Student: The target is a YD repeat-containing protein from Chryseobacterium, with this sequence: MNISYYDFQNLTDRQTQYELVLTHGRIISERMVSQSRYVLYEISNFSVELIYDNMHNKIIGMNLFEKHSSYR

The starting binder is a nanobody: QVQLVESGGGPVEAGGSLRLSCAASGRGLEDYVIAWFRQAPGKEREFLSVLGWSGLILSIADSVKGRFTMSRDPAKITVYLQMNGLKPEDTAVYYCAALPLVFFPGYTRPSSYDDWGQGTQVTVSS

In silico complex, binder last:
């Protein structure tokens, strides 16, 4: 799938965004903060971080990063 | 937990069409994807396709691509498998199953799914 950062950001349905990340994203890293797991995915030319509530097996948030190569 | 009930199976002639229904109920359905599997006698369950809550077909097996498709009714509680161009080798028990979206990478494996329907028989005569 080839989708731009702008087109992804403008999707009006968060559930669609989650599904695209999980279907087409490649896991780069993950970290635990409190009871949440933050998983960073790479998609096309940008990155998406999904925030998981591990106790309830739910995605509770998302952060977008325009360039995956510049987030150190 | 998600409860699932399949319906719409039955006998059909080769080349025919059949639409299966999967009625889903339970708390938090929007957090799940729904998949169809089938199991022919003496074989392992075979992944066919998986549909997101958004209505996107997230994957479909090469063996049925172009012949089978999924959709969801406007109320989103019923998921359909439309089967066209049926062949005798499509004879199987068809199951729908629910998987939390967070476990999506395992969607092709029957062992990833905890919630299954009881199945509906499809028999394709030559």
């Amino acid at each position: 799938m080839n989708i731009s950062y702008y087109d992804f950001q403008n999707l009006t349905d968060r559930q669609t965004q989650y599904e695209l990340v999980l279907t087409h994203g490649r896991i780069i890293s993950e970290r635990m903060v409190s009871q949440s797991r933050y998983v960073l995915y790479e998609i096309s030319n940008f990155s998406v971080e999904l925030i998981y509530d591990n106790m309830h097996n739910k995605i509770i948030g998302m952060n977008l990063f325009e360039k995956h190569s510049s987030y150190r | 937990q998600v409860q699932l009930v399949e319906s719409g199976g039955g006998p059909v002639e080769a080349g025919g069409s059949l639409r299966l229904s999967c009625a889903a109920s339970g708390r938090g359905l929007e957090d799940y994807v729904i998949a169809w599997f089938r199991q022919a006698p003496g074989k392992e369950r075979e992944f066919l396709s998986v549909l997101g809550w958004s209505g996107l077909i997230l994957s479909i097996a090469d063996s049925v691509k172009g012949r089978f498709t999924m959709s969801r009714d406007p109320a989103k509680i019923t998921v359909y498998l439309q089967m066209n161009g049926l062949k005798p080798e499509d004879t199987a028990v068809y199951y729908c199953a629910a998987l939390p979206l967070v476990f999506f990478p395992g969607y092709t494996r029957p062992s990833s799914y905890d919630d299954w329907g009881q199945g509906t028989q499809v028999t394709v005569s030559s």

Where does it sit?

Tutor: Every structure and outcome here is a prediction, and none rests on measured binding. With each chain numbered sequentially, not by an antibody scheme, the site includes a target helix carrying Q15, T16, E19, L20, L22 and T23, and strand residues such as Y52, N57, K58 and I59. The binder's CDR2 loop lies against the helix, while CDR1 and CDR3 reach both parts.

Student: Is the first candidate, L101P/F104R, an improvement or a regression?

Tutor: A large predicted regression. In CDR3, L101 rests against target E19 and L22, and F104 against L22 and T23. The candidate has no reliable placement, plausibly because it gives up this hydrophobic cover, though neither substitution can be blamed alone. The starting design remains the incumbent, the best so far and the base for the next candidate.

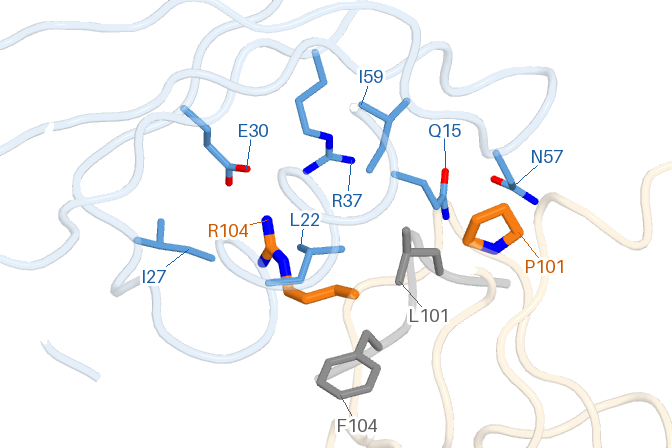
L101P/F104R overlaid on the earlier pose near target L22, with old side chains gray, new ones orange and target residues blue. Each close-up shows one of several predicted models, with close polar atoms joined by dashes; the description keeps to bonds found in a majority of the models.

Student: Does F103N leave binding intact?

Tutor: Yes, and predicted binding improves, so it joins the incumbent. F103 lies against target N57, whereas N103 only grazes it. A small polar residue may suit this spot better than a ring, but the contacts do not explain the gain.

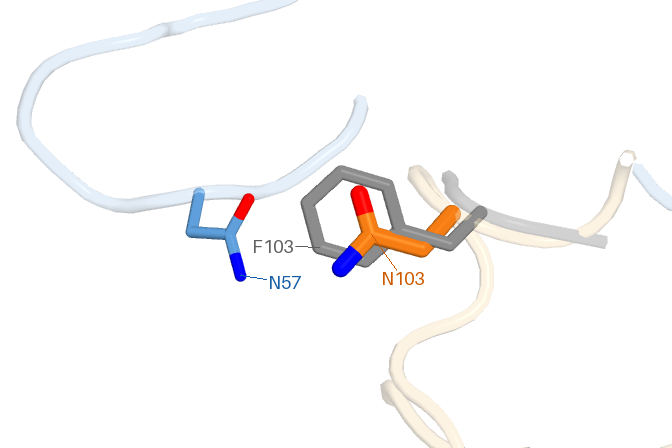
F103N beside target N57.

Student: Does E30Q/G52H make the binder stick better?

Tutor: No, modelled binding is far worse. Binder E30 in CDR1 has a backbone hydrogen bond to target Q15, and G52 in CDR2 just brushes E19. No dependable pose emerges, perhaps because histidine needs more room than glycine leaves.

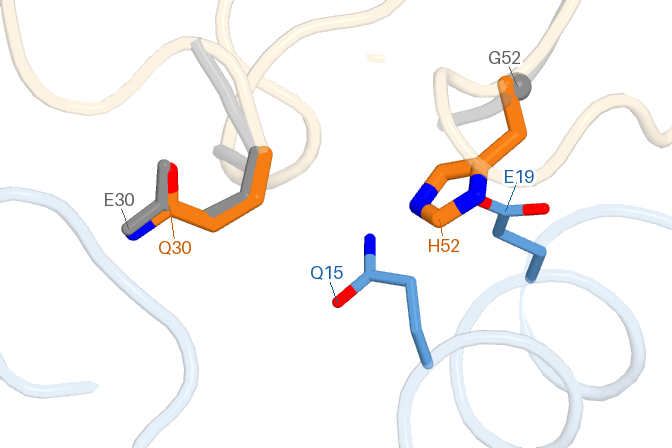
E30Q/G52H overlaid on the earlier pose, with target Q15 and E19.

Student: Should S54D/L58G be avoided?

Tutor: Yes, predicted binding drops sharply. S54 touches target T16 and hydrogen-bonds to E19, which L58 also contacts. The new pose is uncertain, but aspartate could repel E19, and glycine has no side chain to pack.

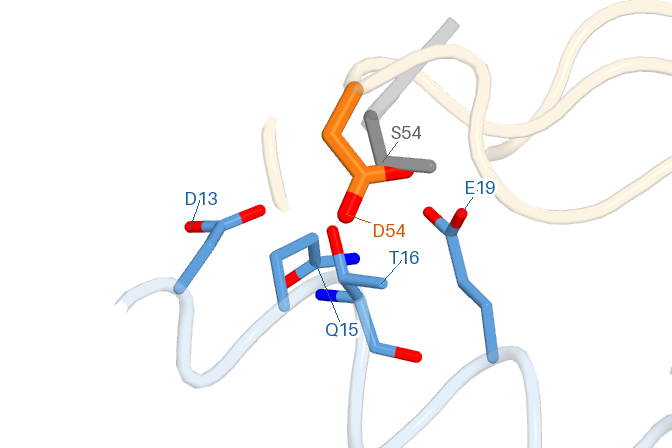
S54D overlaid on the earlier pose, with target T16 and E19.

Student: Is L101R/V102G a step forward or back?

Tutor: A long step back in the predictions. L101 covers the target helix, while V102 nestles among target Y52, N57, K58 and I59. Losing both hydrophobic side chains probably unseats CDR3, as the candidate cannot be placed with confidence.

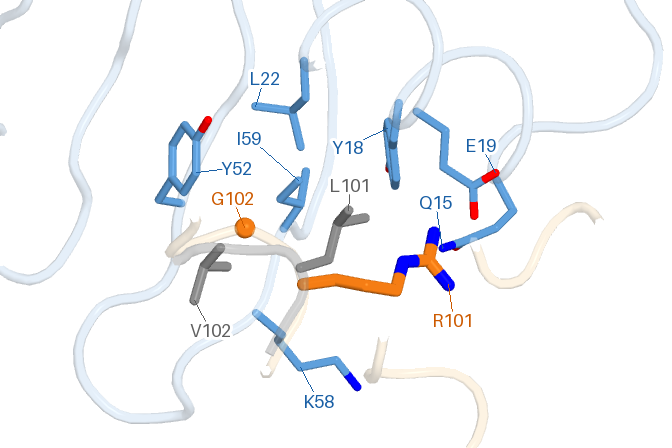
L101R/V102G overlaid on the earlier pose, with target L22, Y52 and I59.

Student: Does L58N/P100L preserve binding?

Tutor: No, it impairs computed binding. Binder N58 loses leucine's contact with target E19, while L100 meets target N57 more fully than proline. Binder L56 and I57 gain backbone hydrogen bonds to E19, but W53 stops packing against Q15, and L101 against E19. The new contacts apparently do not repay the losses.

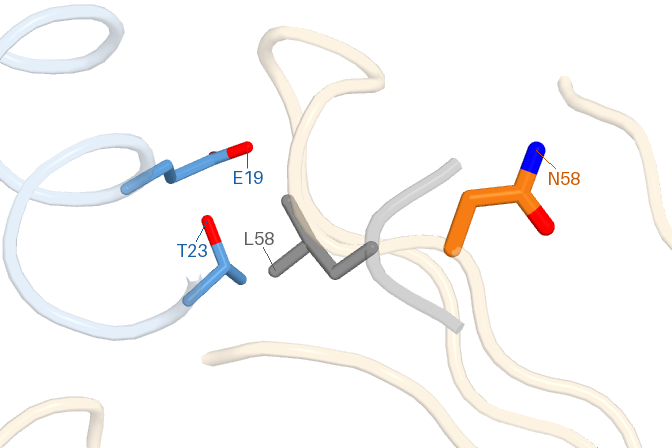
L58N with target E19 and T23.

Student: Does S54N alone tighten binding?

Tutor: No, it is predicted to weaken it greatly. Serine fits against target T16 and hydrogen-bonds to E19, whereas asparagine yields no trustworthy pose. This single substitution suggests that polarity is not enough, and that serine's size and hydroxyl geometry matter.

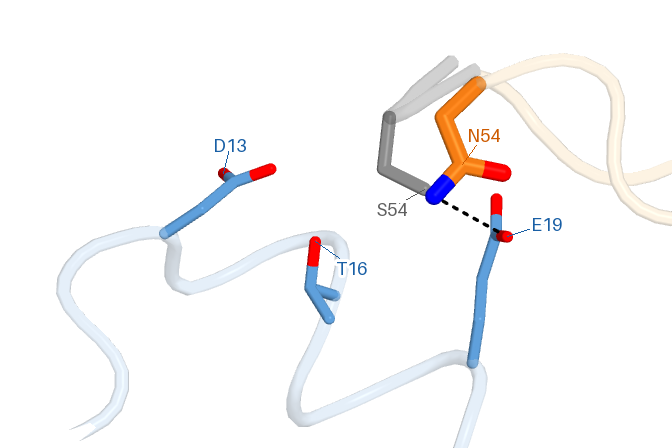
S54N with target D13, T16 and E19.

Student: Is W53Y one to avoid?

Tutor: Not necessarily; it is predicted to be neutral. Tyrosine keeps tryptophan's packing against target Q15 and the backbone hydrogen bond to E19, so either ring seems adequate. The incumbent retains W53.

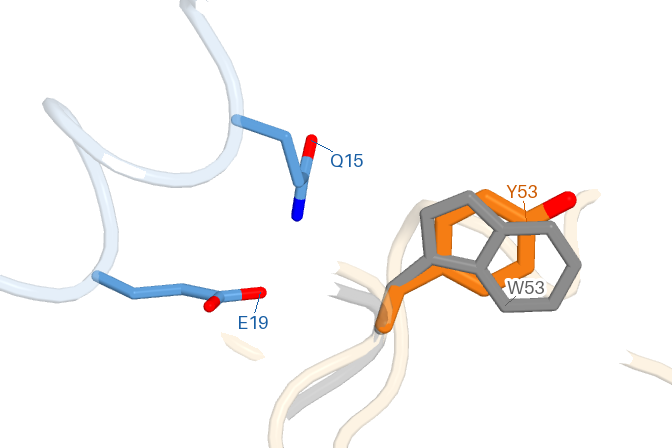
W53Y with target Q15 and E19.

Student: Is L56I/L58M an improvement or a regression?

Tutor: A predicted improvement, and both substitutions join F103N in the incumbent. Binder L56 contacts target L20, while I56 reaches E19 as well, and M58 keeps leucine's contact with E19. Reshaped hydrophobic side chains may fit the helix better, including the nonpolar stem of E19, but their contributions cannot be separated.

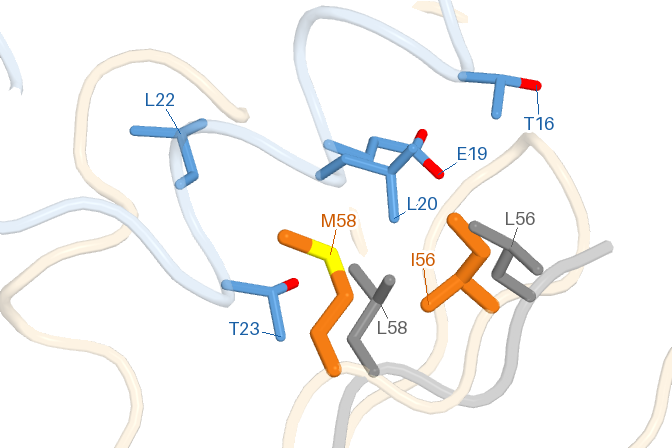
L56I/L58M with target E19, L20 and L22.

Student: Does W53R/S54K leave binding intact?

Tutor: No, modelled binding suffers badly. K54 gains a salt bridge to target D13 and wider packing, but loses serine's side-chain hydrogen bond to E19. R53 gives up the ring's contact with Q15. Both backbone bonds to E19 survive, suggesting that the original side chains supply something a new charge pair cannot replace.

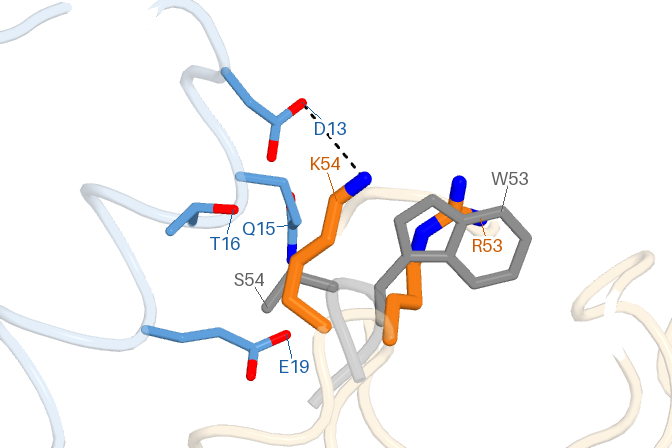
W53R/S54K with target D13, Q15 and E19.

Student: Does I56K/L101P give a better grip?

Tutor: No, a far weaker one is expected. In the incumbent, I56 contacts target E19 and L20, and L101 contacts E19, L22 and I59. The candidate finds no convincing pose. Lysine may suit the leucine contact poorly, and proline may distort CDR3.

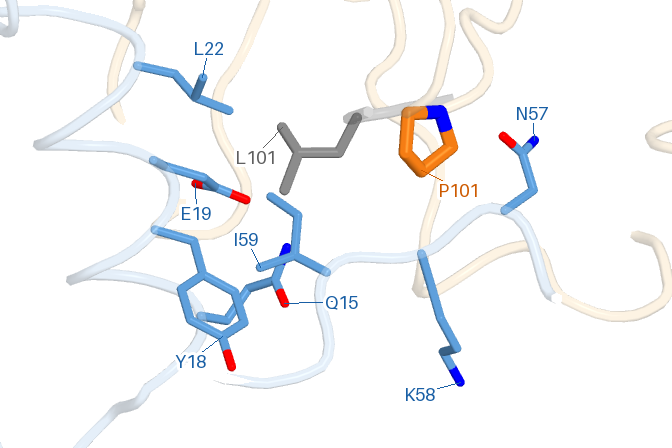
L101P overlaid on the earlier pose, with target E19, L22 and I59.

Student: Should I steer clear of G55H?

Tutor: Yes, predicted binding drops. Glycine and histidine alike only skim target E19, so the contacts offer no explanation. The loop may need glycine's backbone freedom.

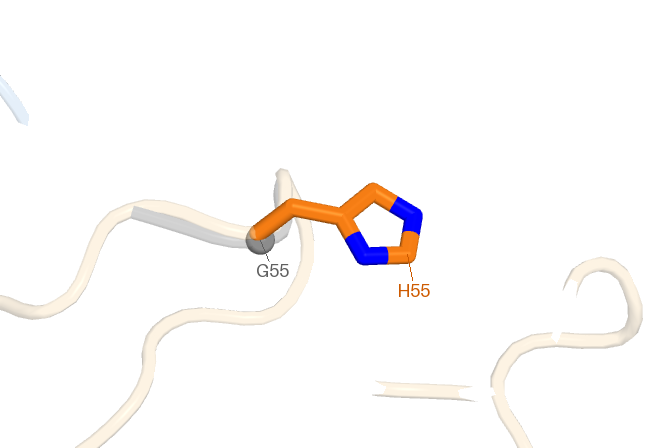
G55H, with no target residue close enough to draw.

Student: Is W53Y/P105R a gain or a loss?

Tutor: A predicted gain, and both enter the incumbent. Y53 keeps tryptophan's contacts. P105 has no lasting contact, whereas R105 forms a salt bridge with the target's E30, despite the like charge of target R37 nearby. Binder M58 also gains contact with L22. Since W53Y alone is neutral in an earlier incumbent, P105R is the likelier cause.

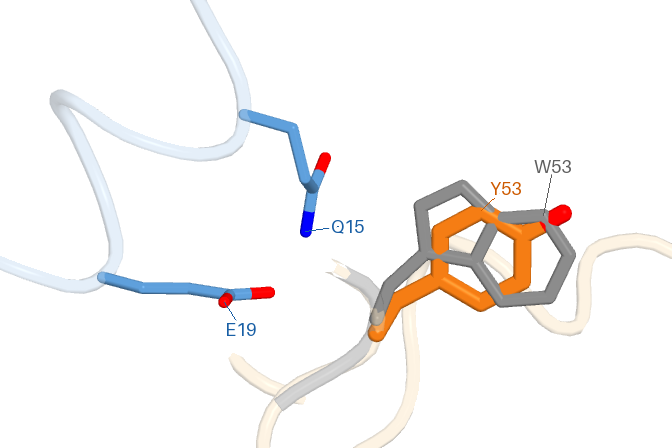
W53Y beside target Q15 and E19.

Student: Does binding hold up with G52R/I56N?

Tutor: No, it is predicted to fall steeply. G52 sits at the edge of target E19, and I56 leans on L20. The candidate has no well-defined pose. Arginine might crowd the loop, as histidine might at that position, while asparagine removes a hydrophobic partner for L20.

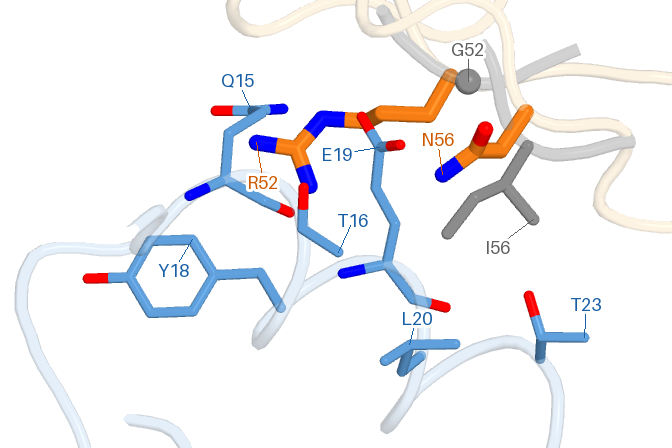
G52R/I56N overlaid on the earlier pose, with target E19 and L20.

Student: Does Y32R/S54G help the binder stick?

Tutor: No, computed binding is much worse. Unlike Y32, R32 engages the target, hydrogen-bonding to the backbone of N57, and CDR2 gains backbone bonds to T16 and E19. However, serine's side-chain bond to E19 disappears, along with the binder's E30 bond to Q15, D31 salt bridge to K58 and M58 contact with E19. This again fits a need for serine, though Y32R may contribute.

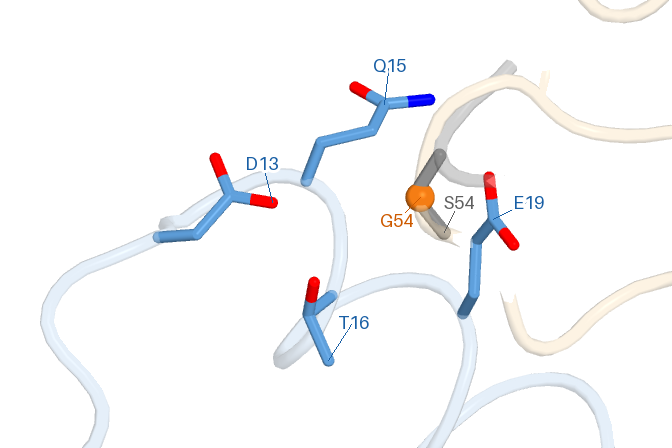
S54G with target T16 and E19.

Student: Should L101F/F104P be avoided?

Tutor: Yes, expected binding drops a long way. F101 keeps leucine's contacts with target L22 and I59 and adds Q15 and Y18. But P104 loses phenylalanine's hold on L22, and binder E30 loses its bond to Q15. The bulkier ring, the proline or both could be responsible.

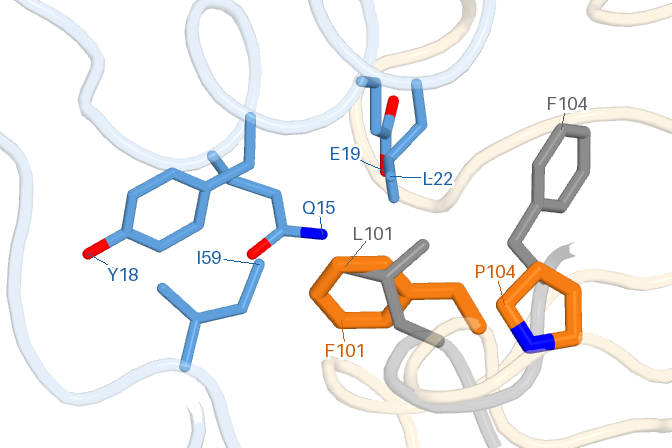
L101F/F104P with target Q15, Y18, L22 and I59.

Student: Which design comes out best?

Tutor: The one carrying W53Y/L56I/L58M/F103N/P105R, predicted to bind far better than the start, with a confidently modelled interface: QVQLVESGGGPVEAGGSLRLSCAASGRGLEDYVIAWFRQAPGKEREFLSVLGYSGIIMSIADSVKGRFTMSRDPAKITVYLQMNGLKPEDTAVYYCAALPLVNFRGYTRPSSYDDWGQGTQVTVSS

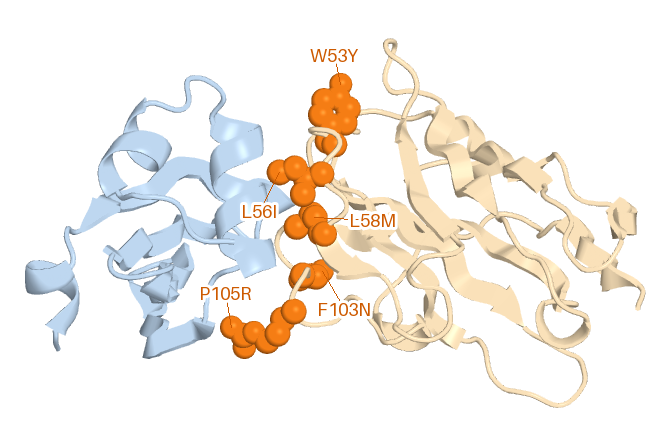
The final complex, with the target pale blue, the binder pale orange and side chains that differ from the start as orange spheres.

Student: What does this target want from a binder?

Tutor: The predictions favor a CDR2 fitted around target E19, with serine at 54 for its hydrogen bond, an aromatic ring at 53 against Q15, and hydrophobic I56 and M58 against L20 and L22. In CDR3 they favor hydrophobic L101 and F104 over target L22, V102 against the strands, asparagine over phenylalanine at 103, and probably arginine at 105 to pair with target E30. In CDR1, binder E30 and D31 hold target Q15 and K58.

They disfavor replacing S54, putting bulky residues in place of G52 or G55, and trading the hydrophobic contacts at 56, 58, 101, 102 or 104 for polar residues, glycine or proline. Of these warnings, only those for S54 and G55 rest on single substitutions; the others are inferred from pairs.